Scientist: The target is an archaeal dihydroneopterin aldolase, with this sequence: MFRVSLRDFTVYGKHGAYEAEHSYQQPFIVSITVELNNNQFGDNLSKTVNYADLQTVAYDVIANSPPIKLMETMIEHMFEKISQKYAVRRIAIKIEKPEAKLPHNGGVALVEGEWLNKQEN

The starting design is a 70-residue minibinder: NRKLTLEERIDREVKELVQEVFREGFFPTQRRLAASKDPAEKARLQAQLARIQADLLEAVEEKIEEVRRQ

This is the structural model for those sequences.
Amino acid sequence: MFRVSLRDFTVYGKHGAYEAEHSYQQPFIVSITVELNNNQFGDNLSKTVNYADLQTVAYDVIANSPPIKLMETMIEHMFEKISQKYAVRRIAIKIEKPEAKLPHNGGVALVEGEWLNKQEN
Amino acid sequence: NRKLTLEERIDREVKELVQEVFREGFFPTQRRLAASKDPAEKARLQAQLARIQADLLEAVEEKIEEVRRQ
């Protein structure tokens, strides 16, 4: 089994549960891992997932979209874009919001999501 | 070393304003709301949270205009 990953890709966007967060850019750190169905590639890019496309999906959802309140929603949009283009077994996405202010000092806010292809699981 | 663009200066100033208001106003009020058992106090604190957010949005617009005048 093969996995294709994008790790720790920083994208700036104007997102957050509070309206005021939609008025300035902040970083979101995106990691995407895709589990492939295919074991036979024949050295052909069309037989795999191009990790450049994973980067483009993350960029489009965060940098090129209107404000989104929840990181869960950002992840759902990325699942949709990837699964519509590629037939894969599983998608795992993590988004970190390192500059989020929390009620107490410390910690890193993040959300992790997993998508499973029904036909493969 | 690189000179910041107007948009970058706006983002920085607005971010600092929003984060300060959350740290000094919004979160302390929210913690008091969570600890309260008095319905009248809860209602007052909820109204205060709404006012903080409305005032912040207005302050953000004023900050943007201020930076643009520089």

Where does it sit?

Colleague: Its two helices cover a short target helix bearing E19, A20 and S23, the flanking loop residues Y18, Y24 and Q25, and another loop around E99 to P103. Every structure and effect on binding here is a computer model's judgment rather than a measurement.

Scientist: Call the best design so far the parent. What does V60I do in the binder's second helix?

Colleague: It scores above the start and becomes the parent. Valine only grazes target S23, whereas isoleucine rests against both A20 and S23. Its extra carbon probably fills a small gap.

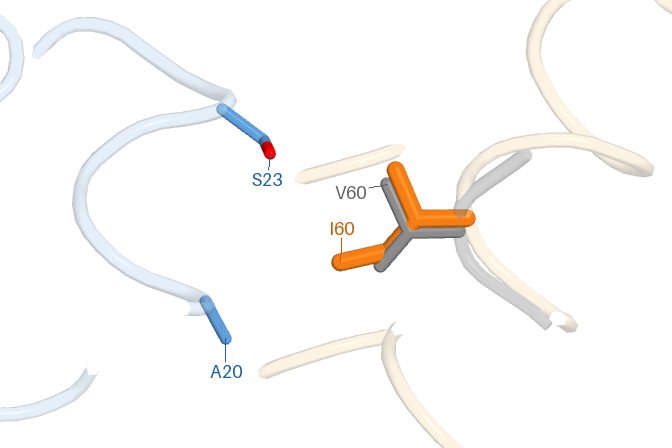
V60I beside target A20 and S23, with the old side chain gray, the new one orange and target residues blue. Here and below, any dashes link polar atoms that lie close in one sampled model; the text counts only contacts that most of the models share.

Scientist: And Q46E with L57Q, in the same helix?

Colleague: The pair is predicted to be tolerated, without gain, so the parent stays. Position 46 has no lasting target contact either way. L57 lies against target E19 and A20; glutamine keeps the former contact and hydrogen-bonds to the A20 backbone, perhaps an even trade.

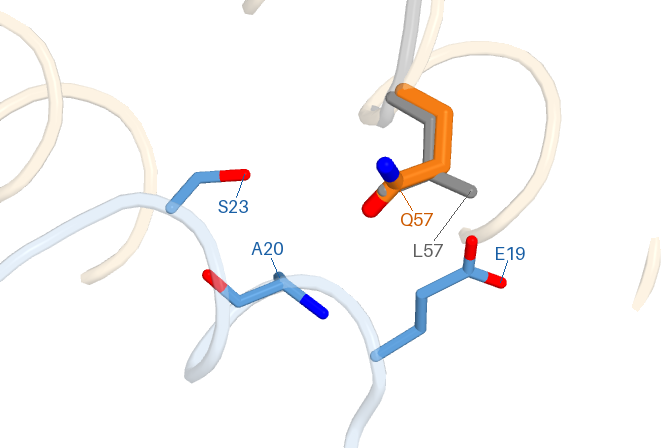
L57Q with target E19, A20 and S23.

Scientist: What about D11S with K15V, in the first helix?

Colleague: That mutant scores far below the parent and cannot be placed reliably. In the parent, D11 touches target Q25, while K15 lies along target Y24, hydrogen-bonds to the Q25 backbone and forms a salt bridge with E99. A valine side chain can make neither polar interaction, though either substitution could be responsible.

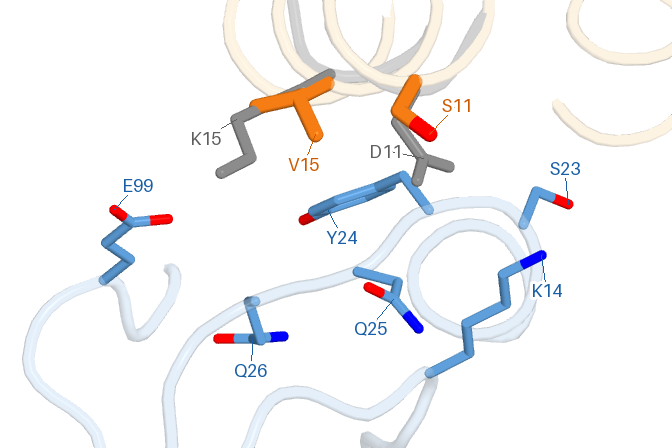
D11S and K15V overlaid on the parent's pose, near target Y24, Q25 and E99.

Scientist: And D11K alone?

Colleague: It is predicted to be severely damaging. Aspartate sits against target Q25, but lysine leaves no dependable binding geometry. The reversed charge may be unwelcome near target K14.

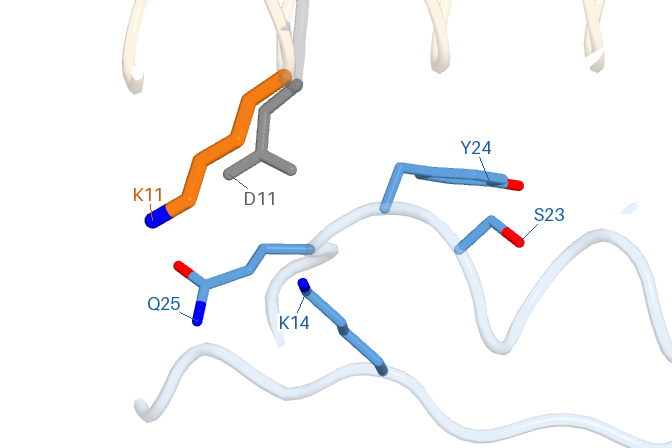
D11K overlaid on the parent's pose, near target K14, Y24 and Q25.

Scientist: How does D11Y fare?

Colleague: It also greatly underperforms in silico, and its placement is uncertain. Tyrosine is uncharged, so repulsion cannot explain both results. The space beside target Q25 seems to suit a short, acidic side chain.

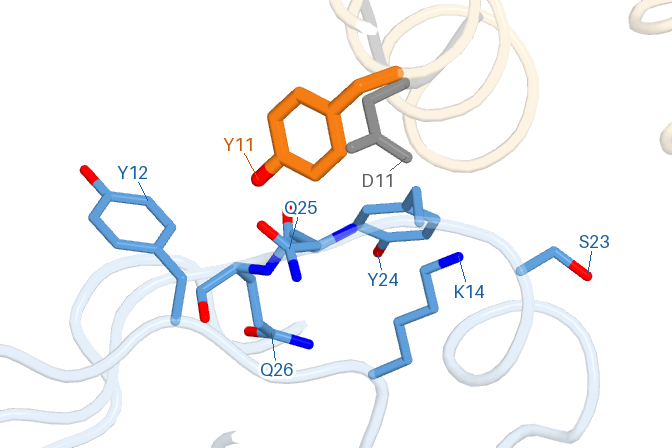
D11Y overlaid on the parent's pose, near target K14, Y24 and Q25.

Scientist: Further along that helix, what about F22Y?

Colleague: It scores far below the parent. Phenylalanine touches target Y18 and K101; tyrosine keeps only Y18, and binder L57 loses target A20. Accommodating the added hydroxyl may disturb packing across both helices.

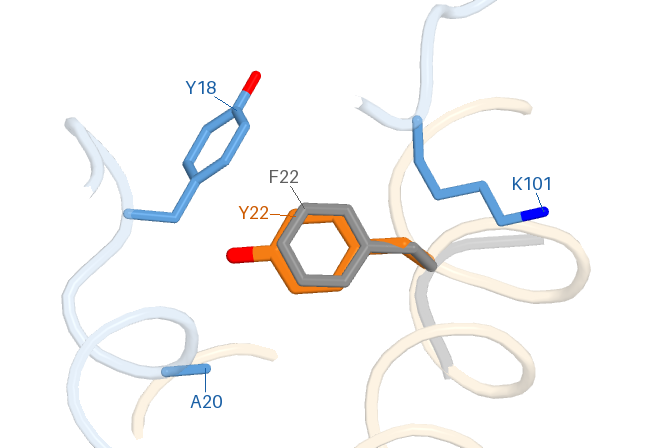
F22Y with target Y18, A20 and K101.

Scientist: What do Q53M and L57I do together in the second helix?

Colleague: They are predicted to be very damaging, and no trustworthy arrangement emerges. In the parent, Q53 brushes target Y18, and L57 covers target E19 and A20. Isoleucine branches nearer the backbone and might fit poorly, but the two effects cannot be separated.

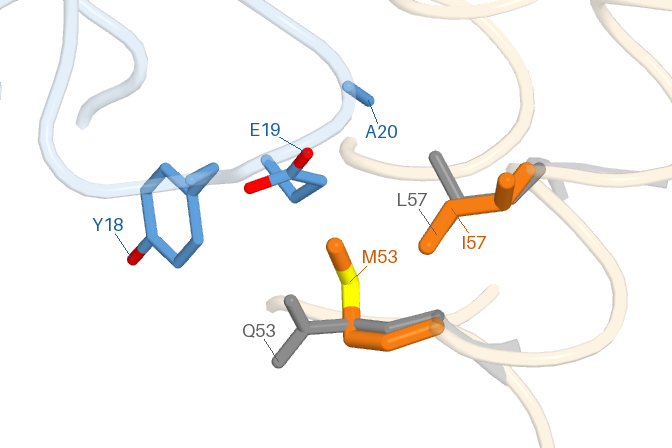
Q53M and L57I overlaid on the parent's pose, near target Y18, E19 and A20.

Scientist: And F27Y, in the first helix?

Colleague: It underperforms badly in silico. Phenylalanine lies against target K101, L102 and P103, while the mutant has no reliable placement. A hydroxyl may be costly to bury against that largely nonpolar surface.

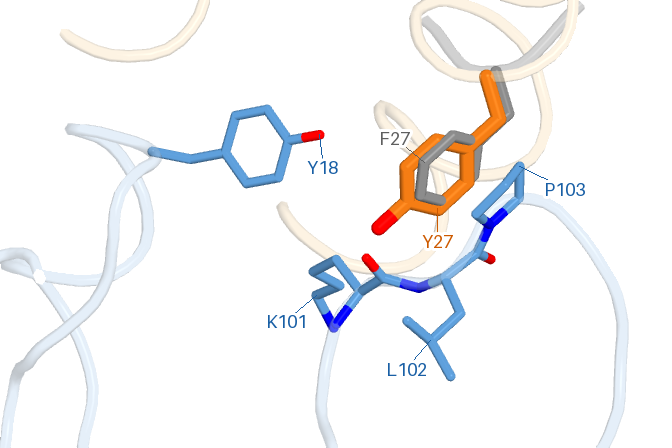
F27Y overlaid on the parent's pose, near target K101, L102 and P103.

Scientist: What about F27V?

Colleague: Valine scores far below the parent too. It keeps target P103 but loses K101 and L102, and the binder shifts. Although nonpolar, it is probably too short to reach across this loop.

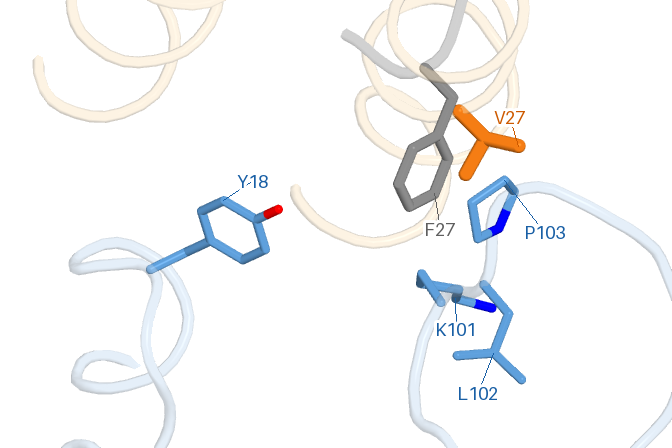
F27V with target K101, L102 and P103.

Scientist: How about E16A with Q19D, also in the first helix?

Colleague: This mutant outperforms the parent in silico, and both substitutions carry forward. Q19 only skims target K101, whereas aspartate forms a salt bridge with it. Position 16 has no persistent target contact before or after. The charge pair is a plausible cause, although alanine's preference for helices could contribute.

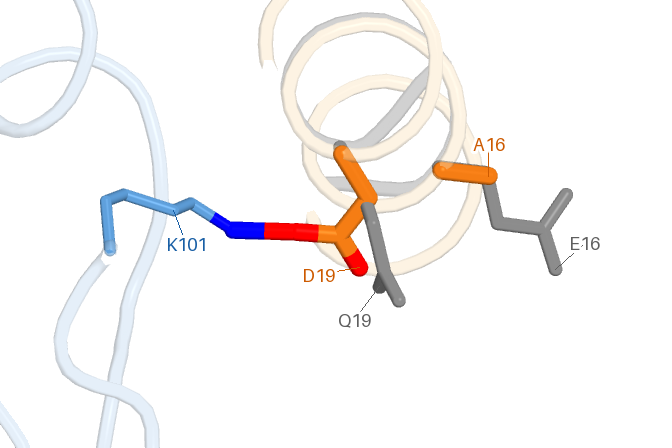
E16A and Q19D, shown with target K101.

Scientist: And F22A combined with F27R?

Colleague: The combination is predicted to be highly damaging, with the binding geometry unresolved. It removes the rings that cover target Y18 and K101 through P103. Alanine may leave a cavity, and arginine brings positive charge near target K101, but neither can be blamed individually.

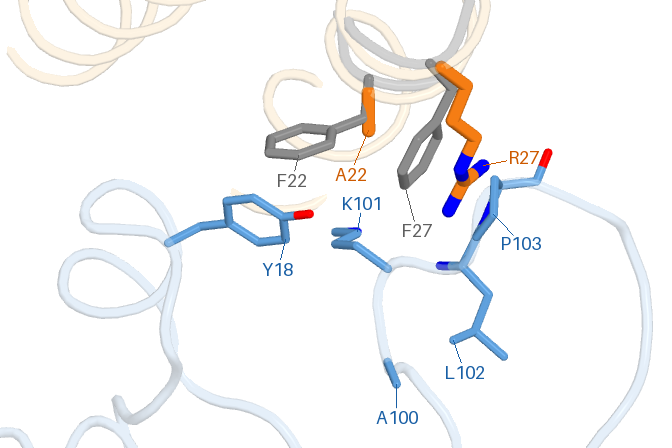
F22A and F27R overlaid on the parent's pose, near target Y18, K101, L102 and P103.

Scientist: What does V14M do, earlier in that helix?

Colleague: It scores below the parent. Valine nestles against target S23 and Y24, while methionine retains only Y24. A compact, branched side chain seems to fit better than a long, flexible one.

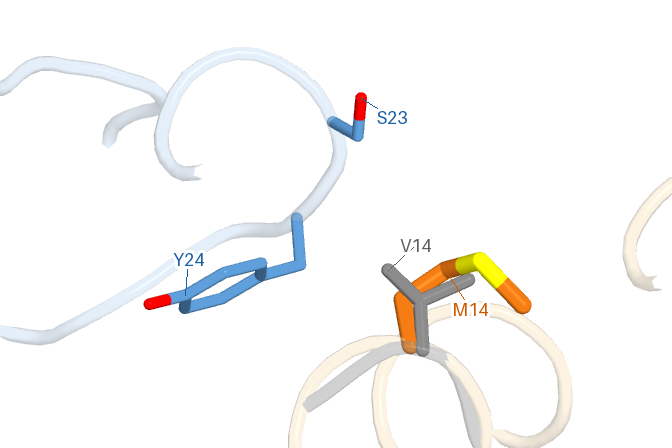
V14M with target S23 and Y24.

Scientist: And Q53H, in the second helix?

Colleague: It scores about level with the parent and is not kept. In place of glutamine's faint contact with target Y18, histidine meets E19 and hydrogen-bonds to the A20 backbone. Binder R31 also reaches target H104. Why these additions bring no predicted gain is unclear.

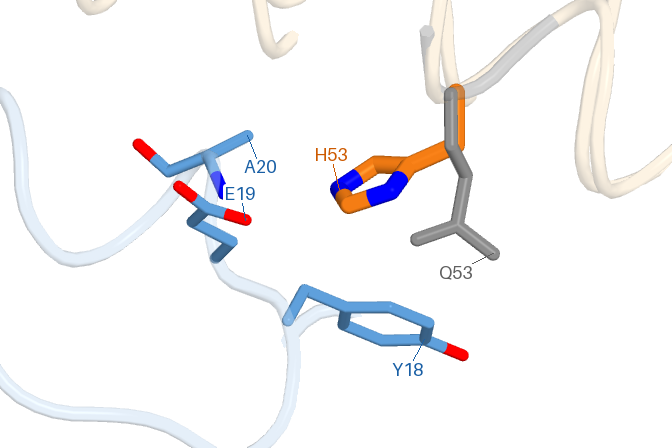
Q53H with target Y18, E19 and A20.

Scientist: What about K3P, in the binder's N-terminal loop?

Colleague: It is predicted to be neutral, so the parent stands. Neither residue engages the target consistently, and a loop can often accommodate proline.

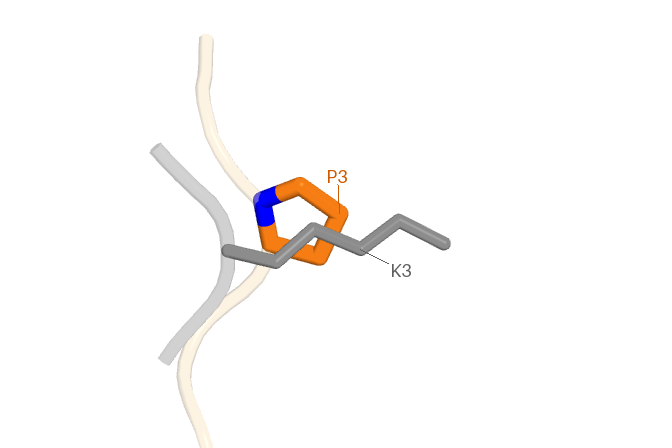
K3P, with no target residue close enough to draw.

Scientist: And K42R, in the second helix?

Colleague: It scores much the same as the parent and is left behind. The positive charge is conserved, and neither side chain holds a contact with the target.

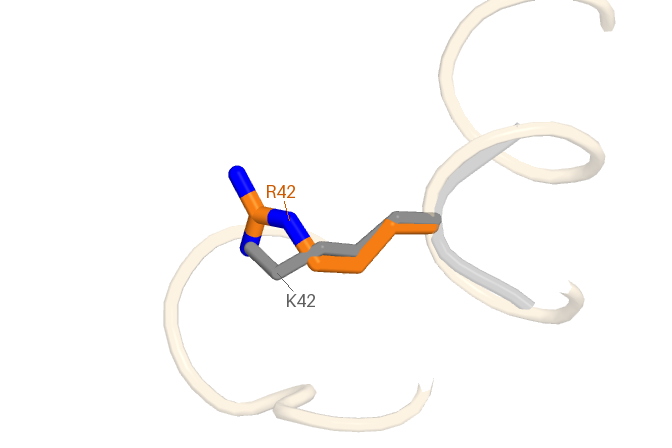
K42R, with no target residue near enough to show.

Scientist: How does F27L fare in the first helix?

Colleague: It is predicted to be advantageous and joins the parent. Of target K101, L102 and P103, leucine keeps only L102. However, binder Q30 gains a hydrogen bond to target Y18, and binder R31 settles against target P103 and H104. Leucine may preserve the nonpolar reach that valine lacks, while letting its neighbours approach more closely than a ring does.

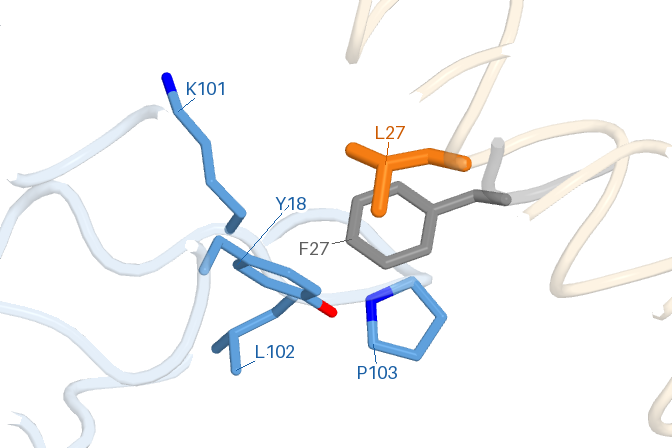
F27L with target Y18, K101, L102 and P103.

Scientist: What about K15P, in the same helix?

Colleague: It scores far below the parent. Proline still touches target Y24 but loses the Q25 backbone hydrogen bond and the E99 salt bridge. Binder D11, V14 and L27 also lose target Y24, S23 and L102, respectively. A new salt bridge from binder E7 to target K14 and a contact from binder L27 to target P103 do not compensate. Such widespread changes suggest that proline distorts the helix.

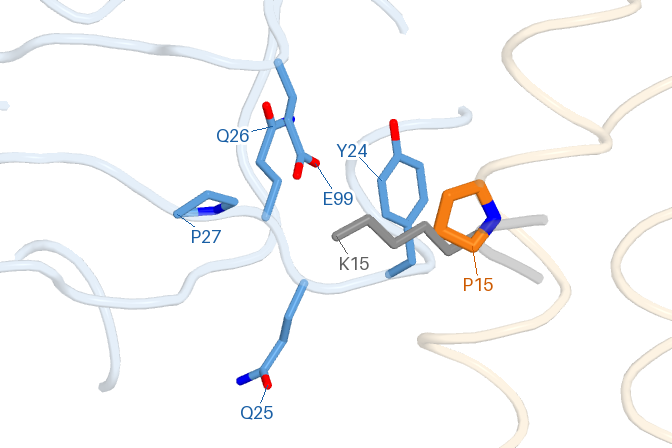
K15P with target Y24, Q25 and E99.

Scientist: Which design is best overall?

Colleague: The one carrying V60I, E16A, Q19D and F27L. It scores far above the start, and its interface is predicted with confidence: NRKLTLEERIDREVKALVDEVFREGFLPTQRRLAASKDPAEKARLQAQLARIQADLLEAIEEKIEEVRRQ

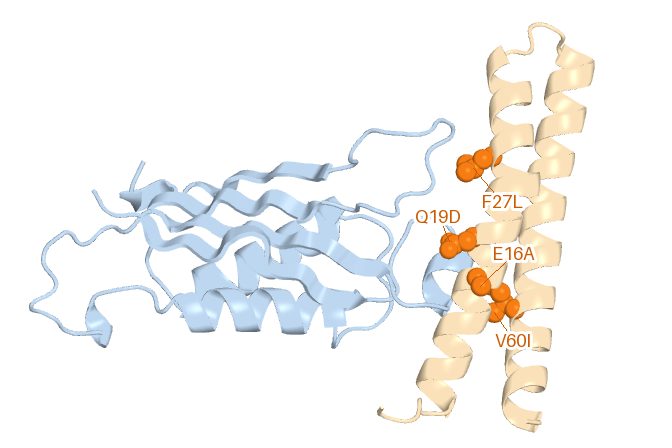
The final complex, with the target pale blue, the binder pale orange and side chains that differ from the start as orange spheres.

Scientist: So what does this target want from a binder?

Colleague: The predictions favor a closely fitted nonpolar core bordered by complementary charges. On the binder, V14, V18, L56, L57 and I60 cover the target stretch from E19 to Y24. Binder F22 and F26 meet target Y18, and binder L27 meets target L102.

Around that core, they favor a short, acidic D11 beside target Q25, K15 pairing with target E99, and D19 pairing with target K101. Binder Q30 and R31 add hydrogen bonds to target Y18 and the P103 backbone.

They disfavor lysine or tyrosine at binder position 11, methionine at 14, proline at 15, an added hydroxyl at 22 or 27, and a side chain as short as valine at 27.